The surface this binder covers is a mostly helical stretch, with an adjoining loop, where leucines and other nonpolar residues lie among arginines. It belongs to a STAS/SEC14 domain-containing protein from an Acidobacteriota bacterium.

Target sequence: MPTDFIKKHECGQQWTALERPDICRLTLQGKVTLEECRQINQAHLEYARDVPYFFYLIDLTSLEDLPPAVRKEASETVKLLPLRGTAVKNAPLRAKVLARLLLTASNLFRRGPEANPLVFVETEEEALAWYEKRRQQIGGEAAA

Starting binder, a 63-residue minibinder: MYTDEELFKMVEELEAERDREYKEIEEEFKEKGFTEEAIKRLVEMLKRMAKGLAEIQEAFDER

This is the structural model for those sequences.
């Protein structure tokens, strides 16, 4: 029987889950608090123990604010996570700036298949197609 | 005074510069190995990127 691990966490108004095999979903809305951020970070560190790497699928449709302290804590944890690709869905332009600033800093030392590149998508289907390309790049480096 | 569009483009340009510099460093590595010069260039590029990101972050927060 295949093992299908779905872990889910509600962190105040925020939501995150690990979907088998390798997708971490994160929905942020409103003003993210430091406590919510710490709960999300703890959940993602726990998810990192269950898989060799994962992708982020982040929905920022309803995000209003990421305060500086929250951005700092998120950035520090993201640097430790085994992320291999981040798709951000439905981000308004201000949220796109925030996401790019955070992920560019976290990616300074990562290259090639170990990188966590960022794309902005309109639909989940676009993200899923892009993850498949990333999986081929990650596995193909060893085969090609 | 910067708009969100301008800030977004500033980060994109900084990333493009990073990617060009990495490519040059990788080519130098293939030719000469991990020389002290290549490592110094990499460290200096990373410091420049970190400084540039911090400046854009400050501009974003000042609005």
């Amino acid at each position: 029987m295949p093992t299908d691990f779905i872990k889910k966490h509600e962190c105040g108004q925020q939501w995150t889950a690990l979907e088998r095999p390798d997708i971490c979903r994160l929905t942020l809305q409103g003003k993210v608090t430091l406590e919510e951020c710490r709960q999300i970070n703890q959940a993602h560190l726990e998810y990192a123990r269950d898989v060799p790497y994962f992708f982020y699928l982040i929905d920022l449709t309803s995000l209003e604010d990421l305060p500086p302290a929250v951005r700092k804590e998120a950035s520090e944890t993201v640097k430790l996570l085994p992320l291999r690709g981040t798709a951000v869905k439905n981000a308004p332009l201000r949220a796109k700036v925030l996401a790019r600033l955070l992920l560019t800093a976290s990616n300074l030392f990562r290259r090639g298949p170990e990188a966590n590149p960022l794309v902005f998508v309109e639909t989940e289907e676009e993200a899923l197609a892009w993850y498949e390309k990333r999986r081929q790049q990650i596995g193909g480096e060893a085969a090609a | 005074m910067y708009t969100d569009e301008e800030l977004f483009k500033m980060v994109e340009e900084l990333e493009a510069e990073r990617d060009r510099e990495y490519k040059e460093i990788e080519e130098e590595f293939k030719e000469k190995g991990f020389t002290e010069e290549a490592i110094k260039r990499l460290v200096e590029m990373l410091k420049r990127m970190a400084k540039g990101l911090a400046e854009i972050q400050e501009a974003f927060d000042e609005r």

Nothing here is measured in the laboratory: structures and effects on binding are all computed predictions. Substitutions are always in the binder, and each round starts from, and is compared with, the best design so far. Residues numbered above 63 belong to the target.

## Round 1: Tyr22 and Asp26 in place of Glu26

Q: The starting binder cannot be placed reliably on the target, so its contacts are unknown. What happens on changing tyrosine 22 to tryptophan and glutamate 26 to aspartate, both in its first helix?

A: The pair is predicted to be beneficial and is kept. Trp22 lies against the target's Phe109 and Arg111, and Asp26 forms a salt bridge with Arg111. A broad ring and a nearby negative charge plausibly anchor this loop, though their contributions cannot be separated.

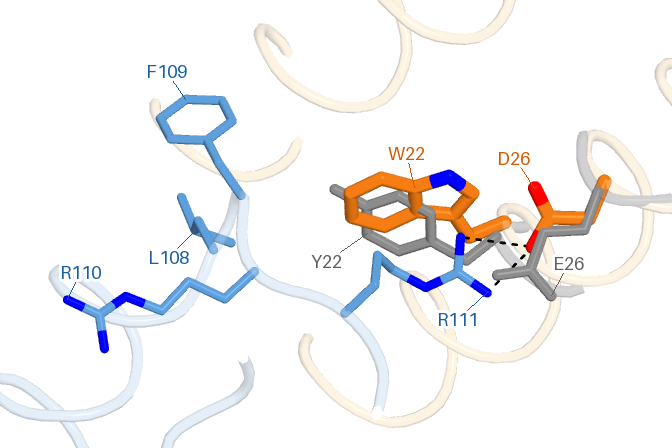
Tyrosine 22 to tryptophan and glutamate 26 to aspartate, with old side chains gray, new ones orange, and target residues, including Phe109 and Arg111, blue. Dashes in these pictures mark polar contacts in a single prediction; the text follows the consensus of the predictions, so the two can differ.

## Round 2: Asp4

Q: Early in the first helix, Asp4 touches the target's Leu93 and Arg94. How does aspartate 4 to leucine fare?

A: The design is predicted to bind better, and Leu4 stays. It keeps both neighbours and reaches Val97, probably suiting this largely nonpolar patch better than a short, charged side chain.

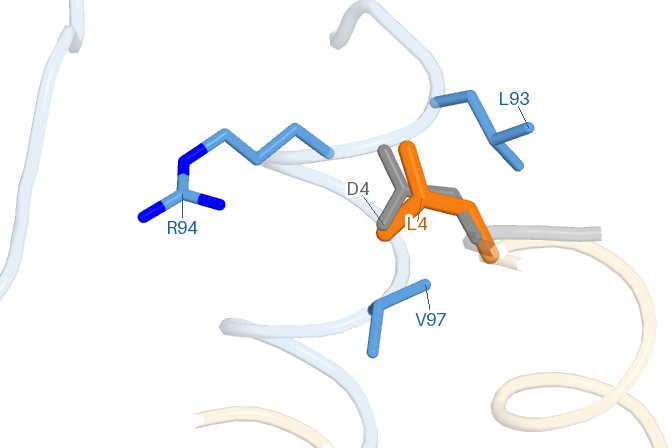
Aspartate 4 to leucine, beside target Leu93, Arg94 and Val97.

## Round 3: Val11, Glu12 and Phe60

Q: Val11 meets the target's Arg100, Leu101 and Thr104, while Glu12 grazes Arg100. In the second helix, Phe60 covers Arg94, Val97, Leu98 and Leu101. What about valine 11 to alanine, glutamate 12 to aspartate and phenylalanine 60 to leucine?

A: The predicted effect is negative, so none is kept. Asp12 gains a salt bridge to Arg100 as the binder's Glu15 loses its own. Ala11 touches only Arg100, and Leu60 misses Leu101. Thinner packing may be responsible, but no substitution can be singled out.

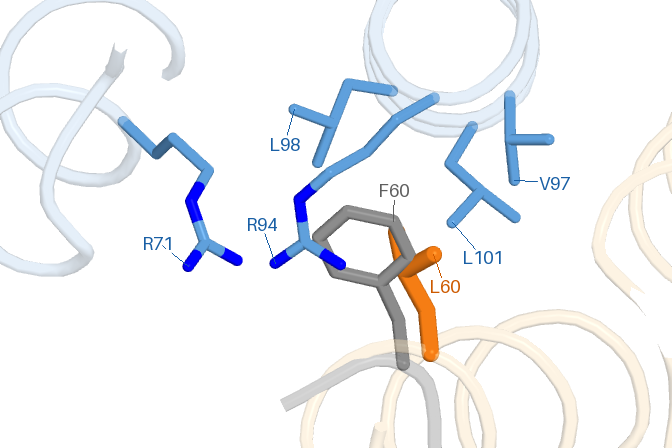
Phenylalanine 60 to leucine, with target Arg94, Val97, Leu98 and Leu101.

## Round 4: Val11 and Met49

Q: Val11 sits against the target's Arg100, Leu101 and Thr104, and Met49, in the second helix, against Leu108. What follows from valine 11 to alanine with methionine 49 to phenylalanine?

A: The combination is predicted to be neutral and is not adopted. Ala11 retains only Arg100 and Phe49 skims Leu108, while the binder's Glu15 gains a hydrogen bond to Asn107. The lost packing may be unimportant, or offset.

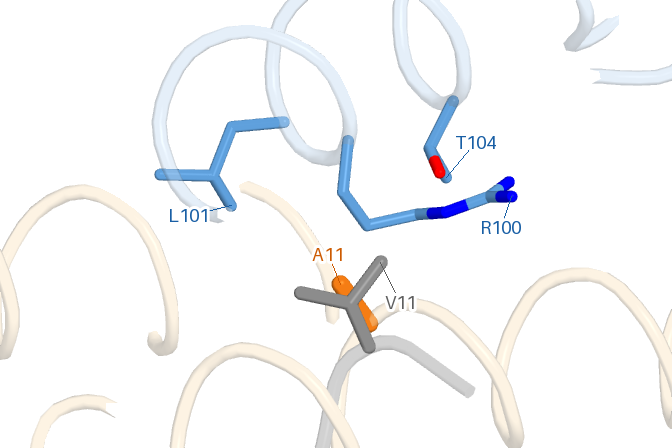
Valine 11 to alanine, near target Arg100, Leu101 and Thr104.

## Round 5: Glu12, Met49 and Phe60

Q: Glu12 brushes the target's Arg100, Met49 touches Leu108, and Phe60 reaches from Arg94 to Leu101. How do glutamate 12 to aspartate, methionine 49 to phenylalanine and phenylalanine 60 to leucine combine?

A: This design is predicted to bind far worse and is dropped. Asp12 pairs with Arg100, Phe49 adds Thr104, and Leu60 makes a backbone hydrogen bond with Arg94 but loses Leu101. The binder's Leu4 and Val11 also lose packing. These mixed changes do not explain so large a decline.

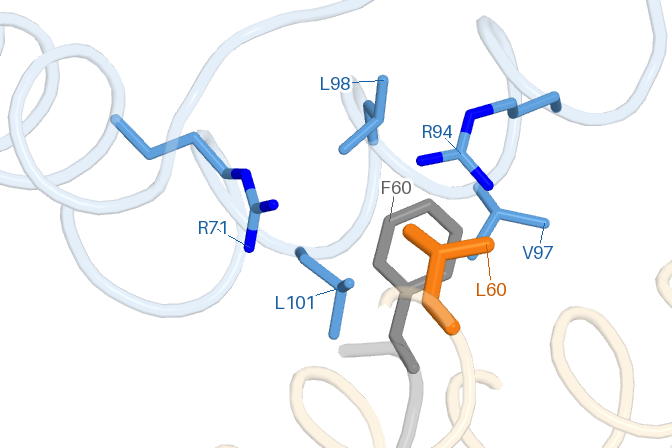
Phenylalanine 60 to leucine, facing target Arg94, Val97, Leu98 and Leu101.

## Round 6: Phe60

Q: Phe60 rests on the target's Arg94, Val97, Leu98 and Leu101. What does phenylalanine 60 to leucine do alone?

A: It is predicted to be deleterious, so Phe60 remains. Leucine holds Val97 and Leu98 but gives up Arg94 and Leu101. Both side chains are nonpolar, which suggests that the ring's breadth matters.

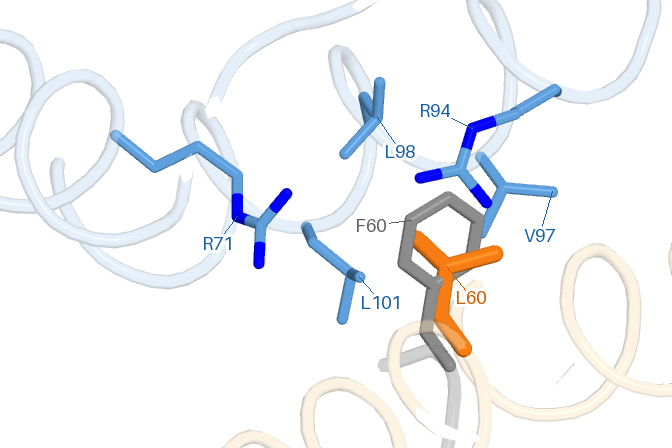
Phenylalanine 60 to leucine, among target Arg94, Val97, Leu98 and Leu101.

## Round 7: Leu53

Q: In the second helix, Leu53 lies over the target's Thr104 and Ala105. What comes of leucine 53 to histidine?

A: The predicted effect is strongly negative, and leucine stays. His53 touches Leu101 and Thr104 and hydrogen-bonds to the Leu101 backbone, but leaves Ala105. That bond probably cannot repay the cost of burying a polar ring.

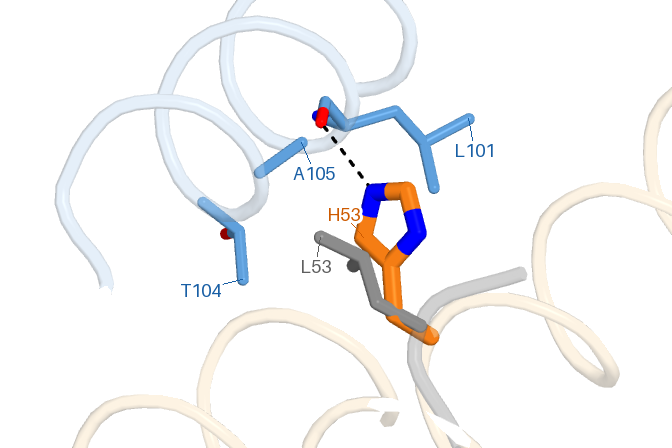
Leucine 53 to histidine, beside target Leu101, Thr104 and Ala105.

## Round 8: Gln57

Q: One helical turn along, Gln57 only just reaches the target's Arg71 and Leu101. How does glutamine 57 to phenylalanine compare?

A: Predicted binding is about the same, so the substitution is left out. Phe57 settles against Leu101 and Leu102, and the contacts do not reveal why this added packing brings no gain.

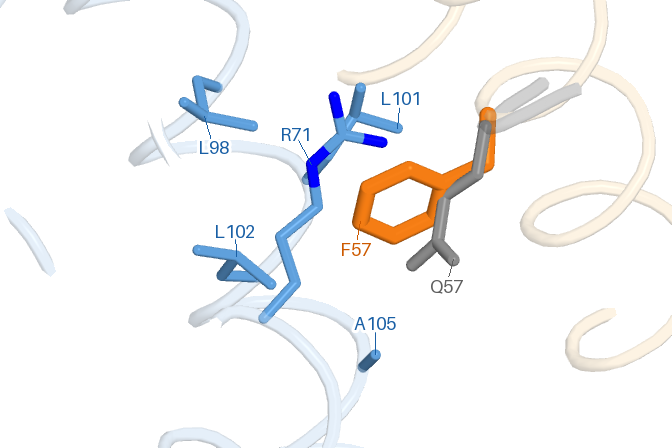
Glutamine 57 to phenylalanine, with target Arg71, Leu101 and Leu102.

## Round 9: Glu5, Leu46 and Leu53

Q: Glu5, in the first helix, touches the target's Leu93. In the second, Leu46 meets Phe109, and Leu53 meets Thr104 and Ala105. What about glutamate 5 to leucine, leucine 46 to alanine and leucine 53 to glutamine?

A: The set is predicted to be deleterious and is discarded. Leu5 and Ala46 make only glancing contact, while Gln53 trades its packing for a hydrogen bond to the Leu101 backbone. Lost nonpolar contact is a likely cause, though each position's share is unknown.

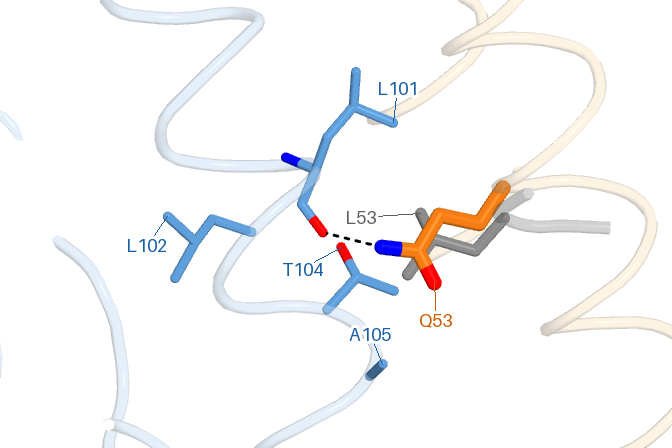
Leucine 53 to glutamine, near target Leu101, Thr104 and Ala105.

## Round 10: Glu15

Q: From the first helix, Glu15 forms a salt bridge with the target's Arg100 and both touches and hydrogen-bonds to Thr104. What is the effect of glutamate 15 to phenylalanine?

A: The variant is predicted to bind much worse and is set aside. Phe15 touches the same residues but makes neither polar interaction, suggesting that a purely nonpolar ring is a poor partner for them.

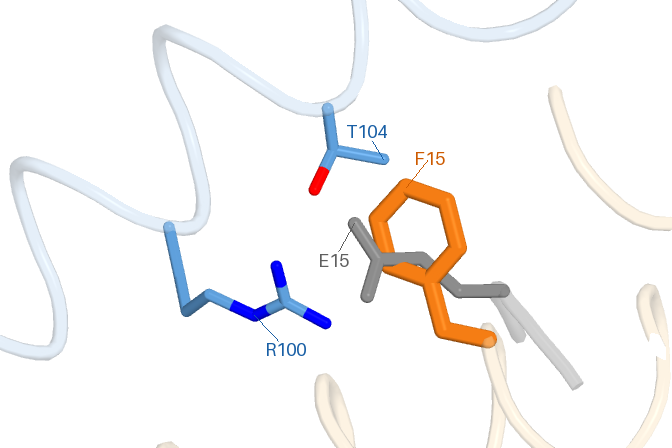
Glutamate 15 to phenylalanine, beside target Arg100 and Thr104.

## Round 11: Trp22 and Leu46

Q: Trp22 and Leu46 both contact the target's Phe109, and Trp22 also lies against Arg111. What happens with tryptophan 22 to valine and leucine 46 to histidine?

A: Together they have a negative predicted effect, and neither is kept. His46 still meets Phe109, but Val22 loses it and scarcely reaches Arg111. Less coverage of the loop may be the cause, although the polar histidine could contribute.

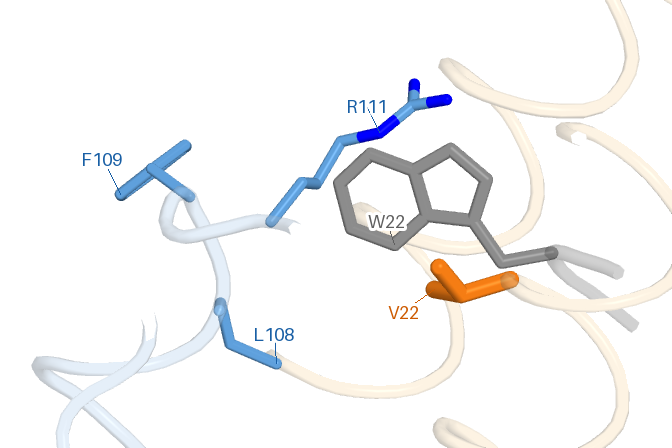
Tryptophan 22 to valine, with target Leu108, Phe109 and Arg111.

## Round 12: Leu53

Q: Leu53 faces the target's Thr104 and Ala105. How does leucine 53 to tryptophan turn out?

A: It is predicted to be strongly deleterious and is rejected. The binder no longer has a dependable modelled position, so there are no contacts to inspect. Tryptophan may be too bulky this close to the target helix.

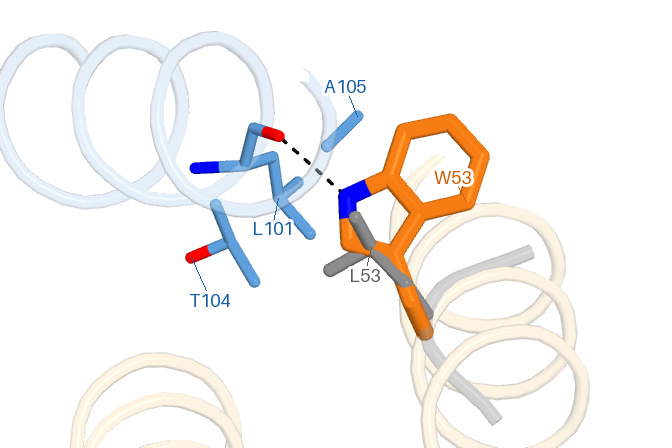
Leucine 53 to tryptophan, with target Leu101, Thr104 and Ala105.

## Round 13: Leu4

Q: Leu4 touches the target's Leu93, Arg94 and Val97. What does leucine 4 to valine bring?

A: A large negative effect is predicted, so Leu4 stays. Val4 keeps Leu93 and Arg94 but misses Val97, and the binder's Arg18 stops packing against Leu108. Those losses hardly explain the size of the effect; valine's weaker tendency to form helices may add to it.

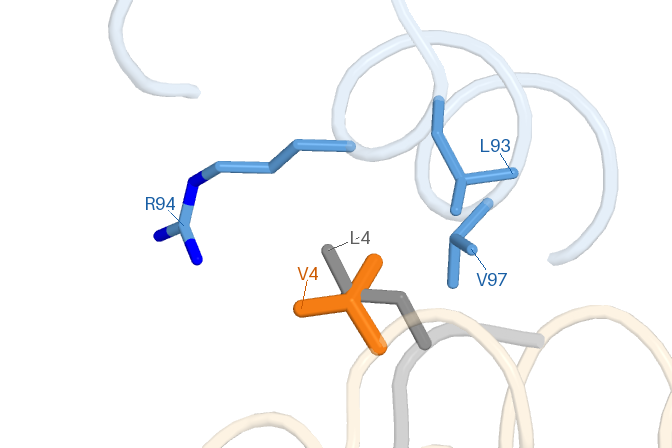
Leucine 4 to valine, near target Leu93, Arg94 and Val97.

## Round 14: Phe8, Gln57 and Phe60

Q: In the first helix, Phe8 contacts the target's Lys96, Val97, Arg100 and Phe120. Gln57 grazes Arg71 and Leu101, and Phe60 stretches from Arg94 to Leu101. What about phenylalanine 8 to leucine, glutamine 57 to tryptophan and phenylalanine 60 to leucine?

A: The design is predicted to bind worse and goes no further. Trp57 covers Arg71, Leu98, Leu101 and Leu102, but Leu8 loses Phe120, and Leu60 loses Arg94 and Leu101. Given round 6, Leu60 could account for the decline, leaving the others unresolved.

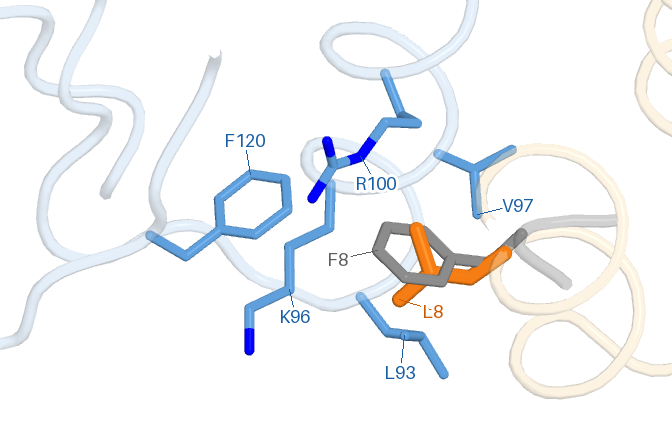
Phenylalanine 8 to leucine, among target Lys96, Val97, Arg100 and Phe120.

## Round 15: Val11, Phe34 and Gln57

Q: Val11 meets the target's Arg100, Leu101 and Thr104, and Gln57 brushes Arg71 and Leu101. Phe34, in the binder's loop, has no lasting target contact. How do valine 11 to alanine, phenylalanine 34 to glycine and glutamine 57 to methionine fare?

A: The predicted effect is positive, and all three are carried forward. Met57 nestles among Arg71, Leu98, Leu101 and Leu102, Ala11 keeps Arg100 and Leu101, and Gly34 stays off the interface. The binder's Glu15 loses its hydrogen bond to Thr104. Flexible methionine may fit these leucines better than a rigid ring, but the gain belongs to the whole set.

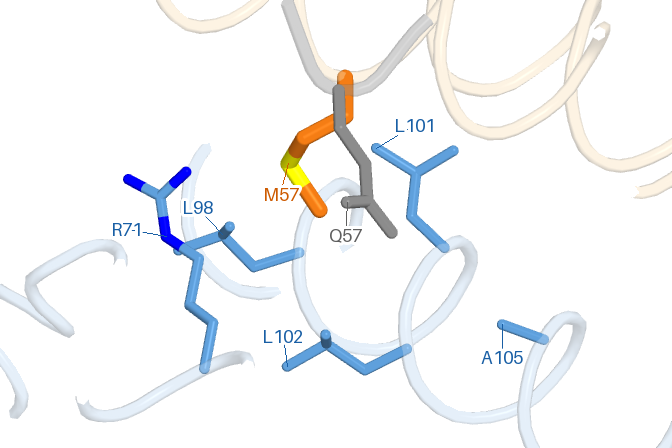
Glutamine 57 to methionine, beside target Arg71, Leu98, Leu101 and Leu102.

## Round 16: Glu15

Q: Glu15 now forms a salt bridge with the target's Arg100 and rests against Thr104. What follows from glutamate 15 to histidine?

A: The substitution is predicted to be beneficial and is kept. His15 lies along Arg100 and restores the hydrogen bond to Thr104. Elsewhere, the binder's Leu7 takes over Val97 from Leu4, and Trp22 hydrogen-bonds to the Leu108 backbone. Unlike phenylalanine, histidine offers a ring with polar atoms, which may make up for the lost salt bridge.

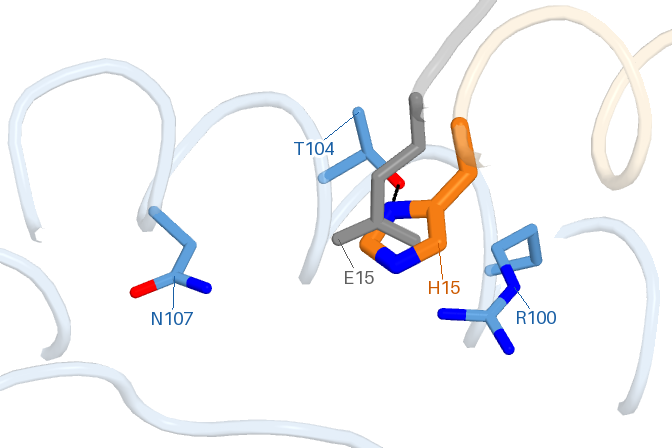
Glutamate 15 to histidine, with target Arg100, Thr104 and Asn107.

## The resulting design

The design from round 16 is the best overall and is predicted to bind far better than the start, with a confidently modelled interface. Its new residues are Leu4, Ala11, His15, Trp22, Asp26, Gly34 and Met57.

Final sequence: MYTLEELFKMAEELHAERDREWKEIDEEFKEKGGTEEAIKRLVEMLKRMAKGLAEIMEAFDER

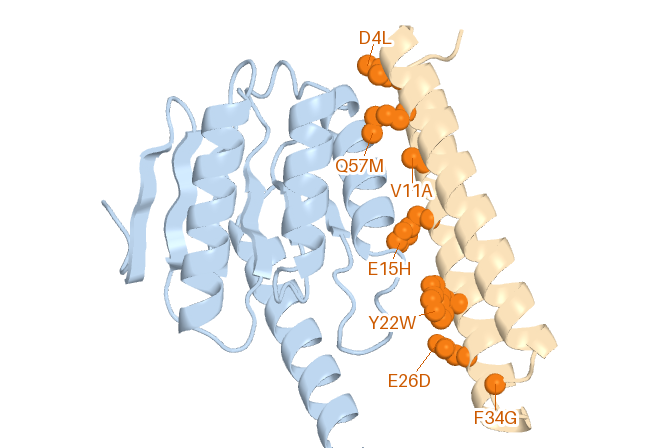
The final complex, with the target pale blue, the binder pale orange and side chains that differ from the start as orange spheres.

The predictions favor well-fitted nonpolar side chains along the target's helical face: binder Leu4 at Leu93 and Arg94, Leu53 over Thr104 and Ala105, and Phe60 across Arg94, Val97 and Leu98. The binder's Phe8 and Met57 extend this packing, though neither is tested alone. At the target's loop, the favored pairing is a large aromatic at binder position 22 and an acid at 26, both facing Arg111. Position 15 does best with a polar ring that can hydrogen-bond to the target's Thr104.

The same predictions advise against valine at binder position 4, phenylalanine at 15, a polar or very bulky side chain at 53, and trading the ring at 60 for leucine.